The target is a KTSC domain.

Target sequence: MYFYDKCLNQEIIMKKVKSSNISYIGYFESDSLLYICFNETESVYRYKNIPKSLYNKLMEAKSKGTFLSEKIKPFPKKYSYKKLKGGIYAR

Starting antibody Fv, with heavy (HC) and light (LC) chains each numbered sequentially: VH: QVQLVQSGAEVKKPGASVKVSCKASGYTFIFHAINWVRQATGQGLEWMGGMLPVLNLAGYAQKFQGRVTMTTNTAISTAYMELSSLRSEDTAVYYCVREQVVAMPDYEDEIFDPWGQGTLVTVSS VL: QSVLTQPPSASGTPGQRVTISCSGSSSNIGANGVSWYQQLPGTAPKLLIYSNNNRPSGVPDRFSGSKSGTSASLAIGGLQSEDEADYYCAASEAGGFFGQVFGGGTRLTVL

Predicted complex (target, then binder):
């Protein structure tokens, strides 16, 4: 599955995940960008400055929603985010 | 200047198809979706679908699913909307419009700007 | 039927302030920015307001927009005869890749 970041003109690989509130996670390593698609809204959020090691810990987490809420969301100056326009699609 | 120029008015019989063209200029065509919106005489605006050329990705309103096809020729920066199995209630002005993403501080929004001049399609027996 | 609800008509006299309401739901106005389009007689729609309250270049500051919850409003101050037009609100649906849903339009008459 994919998401197209219209402002960056970049197609992002989105991985389906097992979570109560997250449907897809993508990571664009060259720019340290994390993409989260939430179940309830189907909205995609982009988080900046996410090191690969932090992304790996998120992907290994027992609860990805809890990990996001405890390790990423509390630090908006370090991991600034933006709600993006668009949706998930298949090729 | 960003501009969308549409093909001329068409008269069709019920059961026929129509293909409206929309030539874009003044921006990088492949990176912006072209949407199609129609307006019957004295009526409101109705979104029909959109097409993002860089992905060759189209999406249609449920009402038109199965009757509408939206395509592009990127070499000439032109979008097309084809509507088949025409009925009298398809008589309307058909607009193409560029979709543009605007980055606000906390979110992205999208706007329709500019609009083509419109193409009148008349369906009558 | 339009997805967003607008009054079918509005009126005012020159110099007055007129407001046009737009009502939607949590999946559209509640989730995304609101746009307003002006359609002068015999012409294509023109973008008037985007992202709730922003004016594109060339739109006079007597046009303003606001949003509260699932409702939006367009205000036109210092009403002029050239403001006589149809006005449409619009917003994207949550999770949608393309397009906007529209209000039914409001025909503004300047008396």
């Amino acid at each position: 599955m994919y998401f197209y970041d219209k402002c960056l003109n970049q197609e992002i690989i989105m991985k389906k995940v097992k979570s109560s509130n997250i449907s897809y996670i993508g990571y664009f390593e060259s720019d340290s960008l994390l993409y989260i698609c939430f179940n309830e809204t189907e909205s995609v959020y982009r988080y900046k400055n996410i090191p690969k090691s932090l992304y790996n810990k998120l992907m290994e987490a027992k609860s990805k929603g809890t990990f996001l809420s405890e390790k990423i969301k509390p630090f908006p100056k370090k991991y600034s985010y933006k709600k993006l326009k668009g949706g998930i699609y298949a090729r | 200047q960003v501009q969308l120029v549409q093909s001329g008015a068409e008269v069709k019989k019920p059961g026929a198809s129509v293909k409206v063209s929309c030539k874009a200029s003044g921006y990088t065509f492949i990176f912006h979706a072209i949407n199609w919106v129609r307006q019957a005489t004295g009526q409101g605006l109705e979104w029909m679908g959109g097409m993002l050329p860089v992905l060759n990705l189209a999406g249609y309103a449920q009402k038109f699913q199965g009757r509408v096809t939206m395509t592009t020729n990127t070499a000439i920066s032109t979008a097309y909307m084809e509507l088949s199995s025409l009925r009298s209630e398809d008589t309307a002005v058909y607009y193409c419009v560029r979709e543009q993403v605007v980055a606000m501080p906390d979110y992205e929004d999208e706007i329709f700007d500019p609009w083509g001049q419109g193409t009148l399609v008349t369906v009558s027996s | 039927q339009s997805v967003l609800t607008q009054p079918p008509s509005a009126s005012g006299t020159p110099g007055q302030r007129v407001t046009i309401s737009c009502s939607g739901s949590s999946s559209n106005i509640g989730a995304n920015g609101v746009s307003w389009y002006q359609q002068l007689p015999g012409t294509a729609p023109k973008l008037l307001i985007y992202s709730n309250n922003n004016r594109p270049s060339g739109v006079p500051d007597r046009f303003s927009g606001s949003k509260s919850g699932t409702s939006a409003s367009l205000a036109i101050g210092g009403l002029q005869s050239e403001d006589e037009a149809d006005y449409y609100c619009a917003a994207s649906e949550a999770g949608g890749f393309f397009g906007q849903v529209f209000g039914g339009g409001t025909r503004l008459t300047v008396l």

All structures and changes in binding described here are computed, not measured.

Would HC E99D+Y107L with LC N32S+A94N hurt the binder's predicted grip? Glu99 forms a salt bridge with target Lys6, and Asn32 hydrogen-bonds to target Lys85. Tyr107 grazes the target's Lys82 and Lys83, and Ala94 its Thr41.

Prediction: Yes, severely. No reliable pose emerges. Shorter side chains at HC 99 and LC 32 may fall short of their lysines.

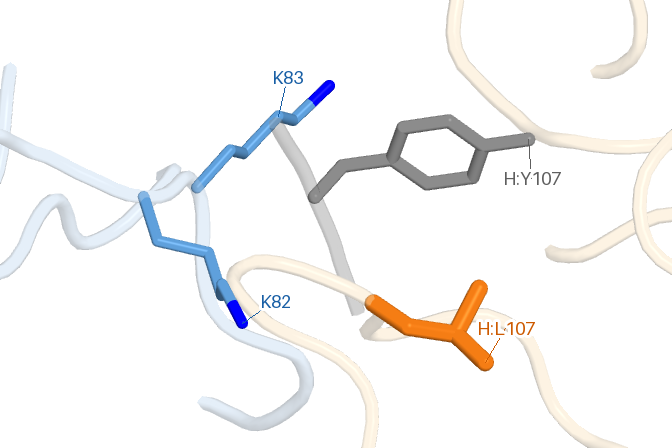
HC Y107L is overlaid on the earlier pose near target Lys82 and Lys83 (old side chain gray, new orange, target blue). These views use one predicted model apiece and draw its polar contacts as dashes; only those that persist from model to model count as bonds in the text.

Is HC L52V+Y107G+E108D with LC F97W predicted to bind less well than the baseline? Leu52 rests on target Tyr4, Tyr107 skims target Lys82 and Lys83, and Phe97 meets target Lys6, Gly87 and Tyr89. Glu108 lies against target Cys7, Leu84 and Lys85, hydrogen-bonding to the Lys83 and Lys85 backbone.

Prediction: Yes, far less well. Without a dependable pose, the cause cannot be traced.

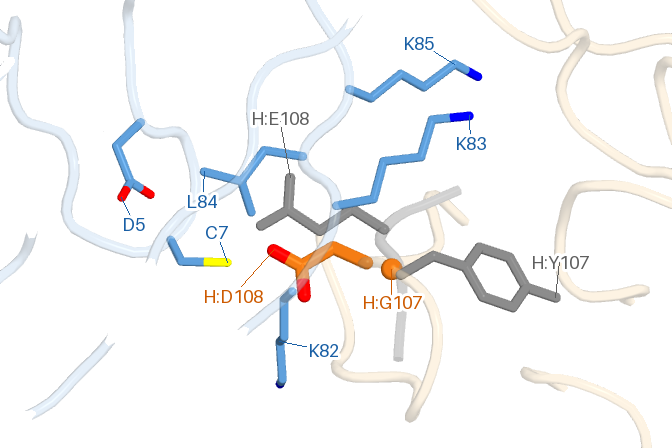
HC Y107G+E108D is shown with target Asp5, Cys7 and Lys82 through Lys85.

Does LC A31G+G95I outperform the baseline? Ala31's backbone hydrogen-bonds to target Lys83, while Gly95 brushes target Thr41, Glu42 and Gly87.

Prediction: No, they perform alike, and the baseline stays. Gly31 keeps the bond, which needs no side chain. Ile95 settles against target Glu42, probably a poor partner for a hydrophobic group.

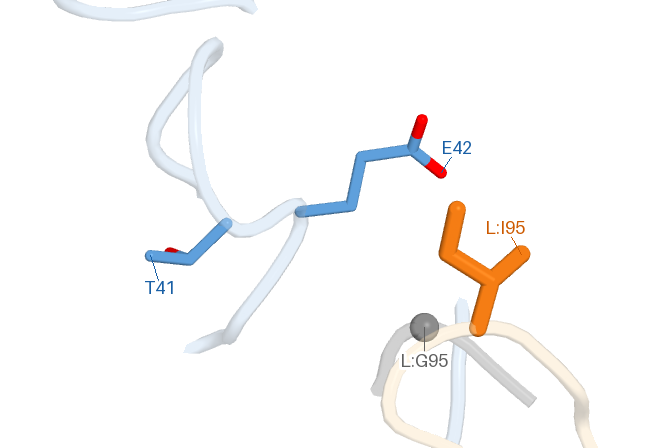
LC G95I is shown with target Thr41 and Glu42.

Does HC F31Y+P105E improve recognition of the target? Phe31 leans on target Asn9, and Pro105 only skims target Lys82.

Prediction: No, recognition is about the same, so neither change is kept. Tyr31 sits much as phenylalanine does, and Glu105 forms no salt bridge. HC Glu108 loses contact with target Cys7.

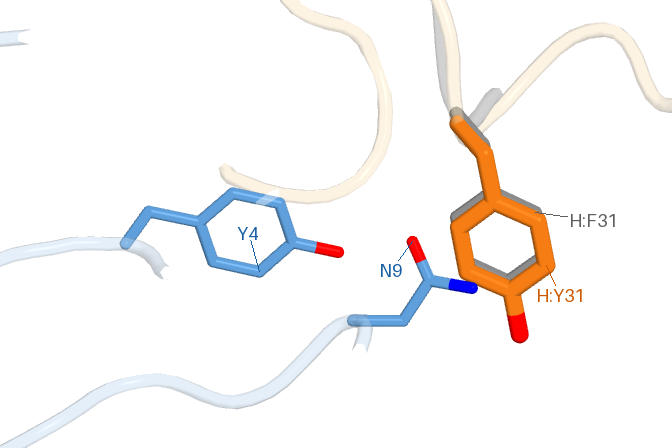
HC F31Y is shown with target Tyr4 and Asn9.

Would HC P105E+E108D+E110F with LC N32G weaken the modelled grip? Pro105 grazes target Lys82, and Glu108 binds the target backbone at Lys83 and Lys85. Glu110 forms a salt bridge with that same Lys85, and Asn32 hydrogen-bonds to it.

Prediction: Yes, binding weakens. Asp108 gains a salt bridge to target Lys82 but loses the backbone bonds. Phe110 lies on target Lys6 and Lys85 without complementing their charge, and Gly32 disengages. These losses plausibly outweigh the gains.

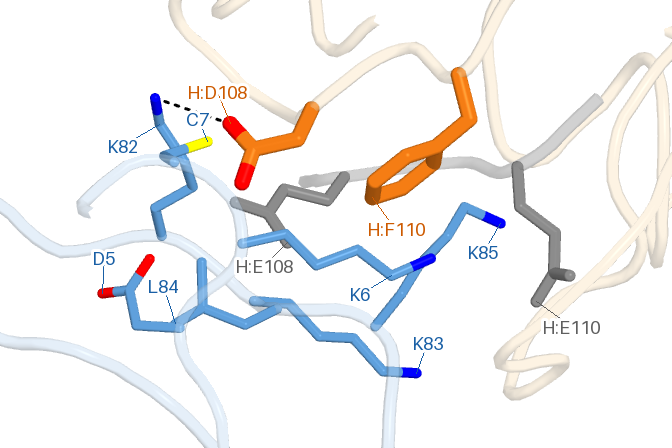
HC E108D+E110F is shown with target Lys6, Cys7 and Lys82 through Lys85.

Is HC I30T+V54F with LC S92N+F97M expected to bind less well than the baseline? Ile30 has no lasting contact, Val54 touches target Tyr4, and Ser92 brushes target Lys85. Phe97 sits against target Lys6, Gly87 and Tyr89.

Prediction: No, it binds better and becomes the baseline. Thr30 remains uninvolved, Phe54 stays on target Tyr4, and Asn92 presses against target Lys85. Met97 retains target Tyr89 and adds a backbone hydrogen bond to Lys6. HC Tyr107 now rests on target Lys83, and HC Glu108 forms a salt bridge with target Arg46. Flexible methionine may let the loops seat better, though no change is tested alone.

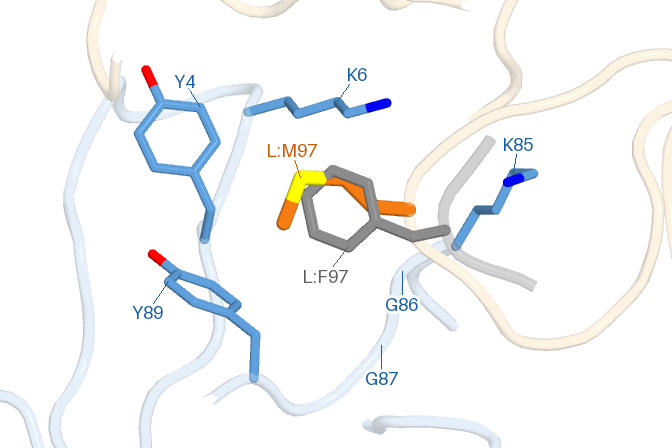
LC F97M is shown with target Lys6, Gly87 and Tyr89.

Does HC F31R+F54L outperform the baseline? Phe31 lies against target Asn9, and Phe54 against target Tyr4.

Prediction: Yes, and both changes are carried forward. Arg31 hydrogen-bonds to target Asn9 through side chain and backbone, while Leu54 still covers Tyr4. LC Gly95 gains a backbone bond to target Lys85, although HC Leu55 leaves target Tyr89. Arginine's hydrogen-bond donors likely suit the asparagine amide, but Leu54 may share the credit.

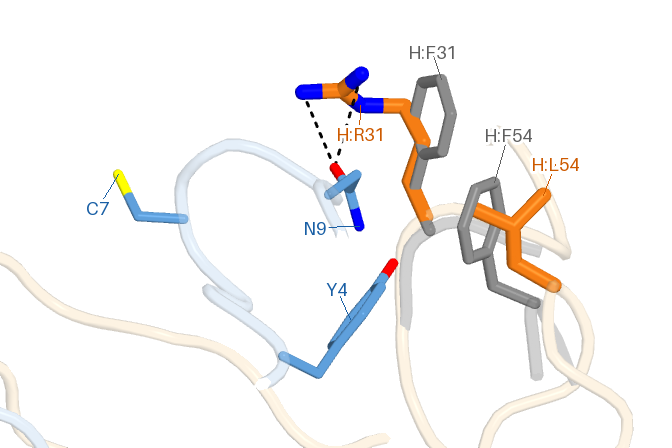
HC F31R+F54L is shown with target Tyr4, Cys7 and Asn9.

Does HC D106T+E108F+E110I with LC G96N improve recognition? Asp106 and Glu108 pair backbone to backbone with target Lys83. Glu108 and Glu110 form salt bridges with target Arg46 and Lys6, respectively, and Gly96's backbone bonds to target Lys85.

Prediction: No, recognition worsens sharply, leaving no trustworthy pose. Stripping acidic groups from a loop facing lysines and arginine is a plausible cause.

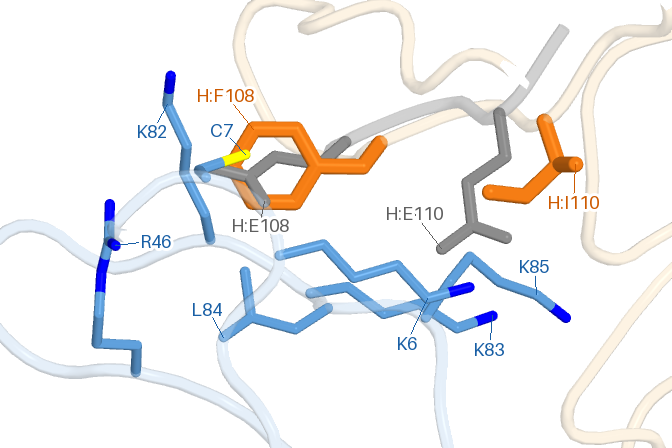
HC E108F+E110I is shown with target Lys6, Arg46 and Lys82 through Lys85.

Would HC R31F+L55K with LC N92H+G96I loosen the binder's predicted hold? Arg31 hydrogen-bonds to target Asn9, and Leu55 touches target Tyr4. Asn92 and Gly96 both engage target Lys85.

Prediction: Yes, greatly, and the pose becomes uncertain. Phe31 is tolerated in earlier designs, so the reversion alone seems an unlikely explanation. Charge at HC 55 or bulk at LC 96 may contribute.

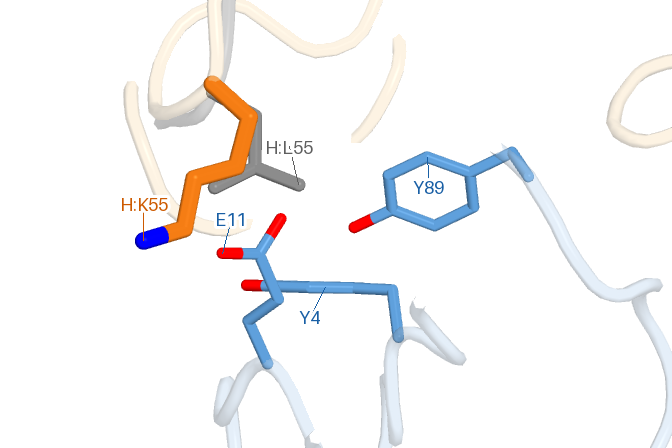
HC L55K is shown with target Tyr4, Glu11 and Tyr89.

Is HC P105L+E108L predicted to bind less well than the baseline? Pro105 grazes target Tyr81 and Lys82. Glu108 contacts target Cys7, Lys83 and Leu84 and pairs with Arg46, despite the nearby like charge of Asp5.

Prediction: Yes, less well. Leu105's backbone bonds to target Lys82, and Leu108 keeps the Lys83 backbone bond. However, the Arg46 salt bridge disappears, as does LC Gly95's bond to target Lys85. Glutamate's charge seems worth its unfavorable neighbor.

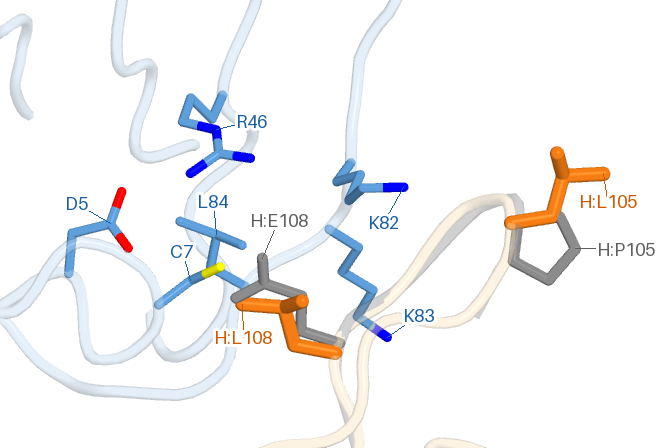
HC P105L+E108L is shown with target Asp5, Arg46 and Lys82 through Leu84.

Does LC G95D+G99R outperform the baseline? Gly95 hydrogen-bonds through its backbone to target Lys85, which Gly99 just brushes.

Prediction: No, it underperforms badly. Neither new residue holds a contact. LC Gly96 loses its bond to target Lys85, and HC Arg31 its hydrogen bonding to target Asn9. Since isoleucine is tolerated at 95 in the starting design, charge may matter more here than size.

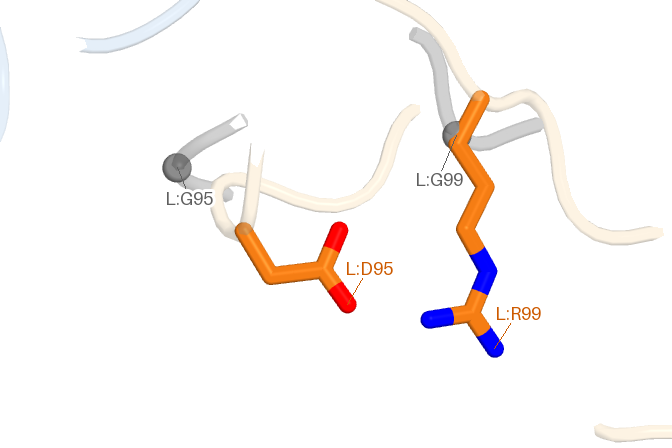
LC G95D+G99R is shown with the old binder overlaid on the new pose and no target residue near enough to draw.

Does HC D106F+Y107I with LC G95K+G96V improve recognition? Asp106 pairs with the backbone of target Lys83, and Tyr107 rests on that lysine. Both glycines bond to target Lys85.

Prediction: No, recognition is far worse. Phe106 keeps the backbone pairing and reaches target Tyr81, but Ile107 makes only glancing contact. Lys95 and Val96 lose the bonds to target Lys85, perhaps because the loop needs glycine's flexibility at 96 and tolerates charge poorly at 95.

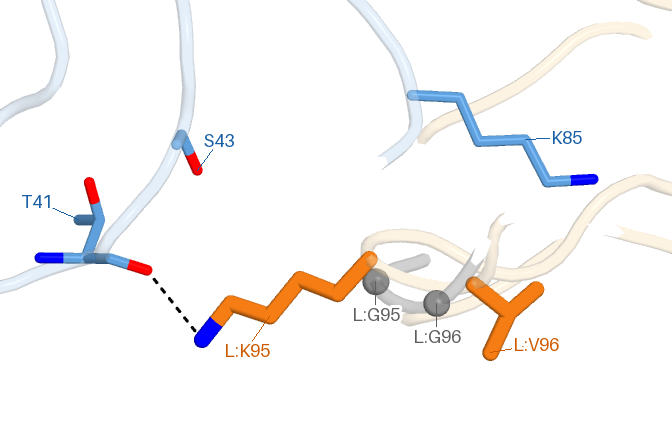
LC G95K+G96V is shown near target Thr41, Ser43 and Lys85, with the old binder overlaid on the new pose.

Would HC L54A+L57M hurt the computed grip? Leu54 contacts target Tyr4, and Leu57 target Tyr89.

Prediction: No, binding should hold steady, and the baseline is unchanged. Ala54 nearly loses target Tyr4, but Met57 keeps Tyr89 and HC Leu55 regains it. Neighboring hydrophobic residues apparently compensate for one another.

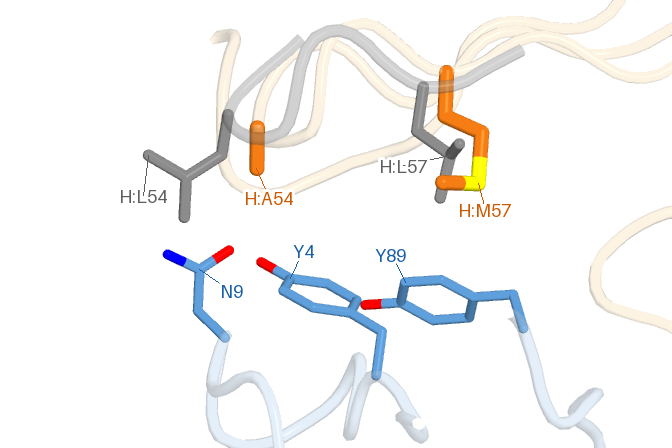
HC L54A+L57M is shown with target Tyr4, Asn9 and Tyr89.

Is HC L52H with LC M97Q expected to bind less well than the baseline? Leu52 sits on target Tyr4. Met97 touches target Tyr89 and bonds through its backbone to Lys6.

Prediction: Yes, much less well. His52 stays on target Tyr4, but Gln97 trades methionine's contacts for a hydrogen bond to the target's Gly87 backbone. HC Tyr107 also slips off target Lys83. Polar replacements probably suit these tyrosine surfaces poorly.

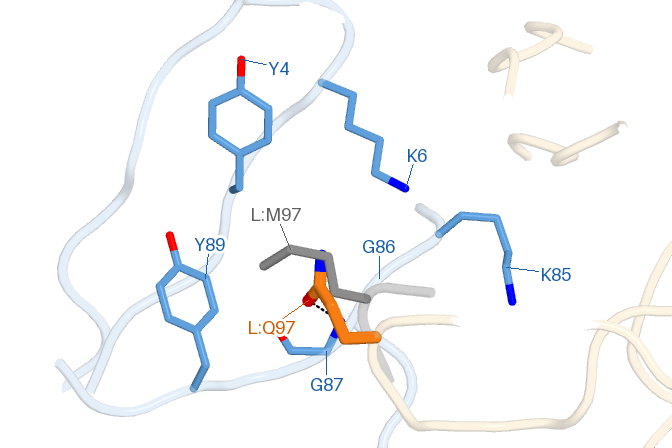
LC M97Q is shown with target Lys6, Gly87 and Tyr89.

Does HC M104D+Y107Q outperform the baseline? Met104's backbone hydrogen-bonds to target Lys82, and Tyr107 lies along target Lys83.

Prediction: No, it falls far behind, with no credible pose. Every variant replacing Tyr107 fares badly, suggesting that its ring supports the loop or the lysine contact, though it is never changed alone.

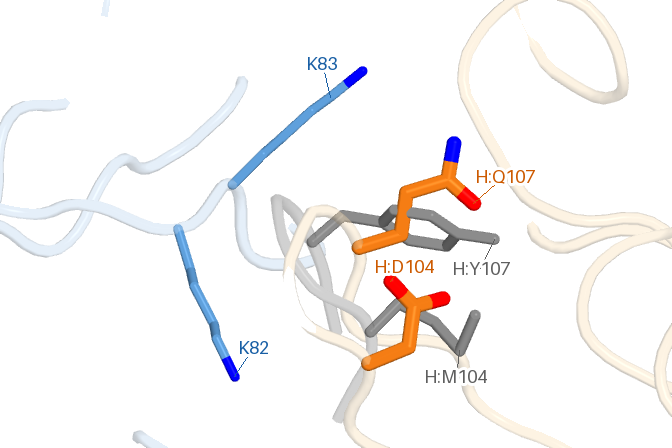
HC M104D+Y107Q is overlaid on the earlier pose near target Lys82 and Lys83.

The best design carries HC I30T+F31R+V54L and LC S92N+F97M. It is predicted to bind far better than the start, with moderate confidence in the modelled interface.

Final sequence: VH: QVQLVQSGAEVKKPGASVKVSCKASGYTFTRHAINWVRQATGQGLEWMGGMLPLLNLAGYAQKFQGRVTMTTNTAISTAYMELSSLRSEDTAVYYCVREQVVAMPDYEDEIFDPWGQGTLVTVSS VL: QSVLTQPPSASGTPGQRVTISCSGSSSNIGANGVSWYQQLPGTAPKLLIYSNNNRPSGVPDRFSGSKSGTSASLAIGGLQSEDEADYYCAANEAGGMFGQVFGGGTRLTVL

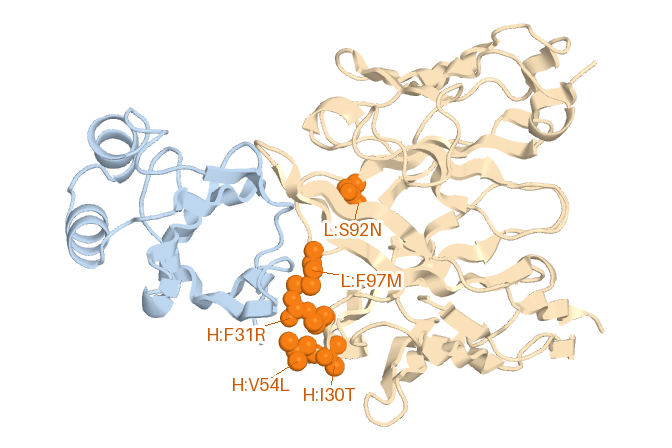
The final complex shows the target in pale blue, the binder in pale orange and side chains differing from the start as orange spheres.

The predictions favor a binder that meets this target's basic residues with acids, namely HC Glu99 and Glu110 at target Lys6 and HC Glu108 at target Arg46. HC 104, 106 and 108 make backbone bonds along the target's Lys82–Lys83 strand, with HC Tyr107 alongside. LC Asn92, Gly95 and Gly96 engage target Lys85, and HC Arg31 supplies hydrogen bonds to target Asn9. The target's Tyr4 and Tyr89 suit nonpolar side chains at HC 52, 54, 55 and 57 and methionine at LC 97, with latitude at HC 54 and 57.

Although these lessons rest on combined changes, the predictions argue against removing the CDR-H3 acids, replacing HC Tyr107 or LC Gly96, putting charge at LC 95, or making the tyrosine-facing residues polar.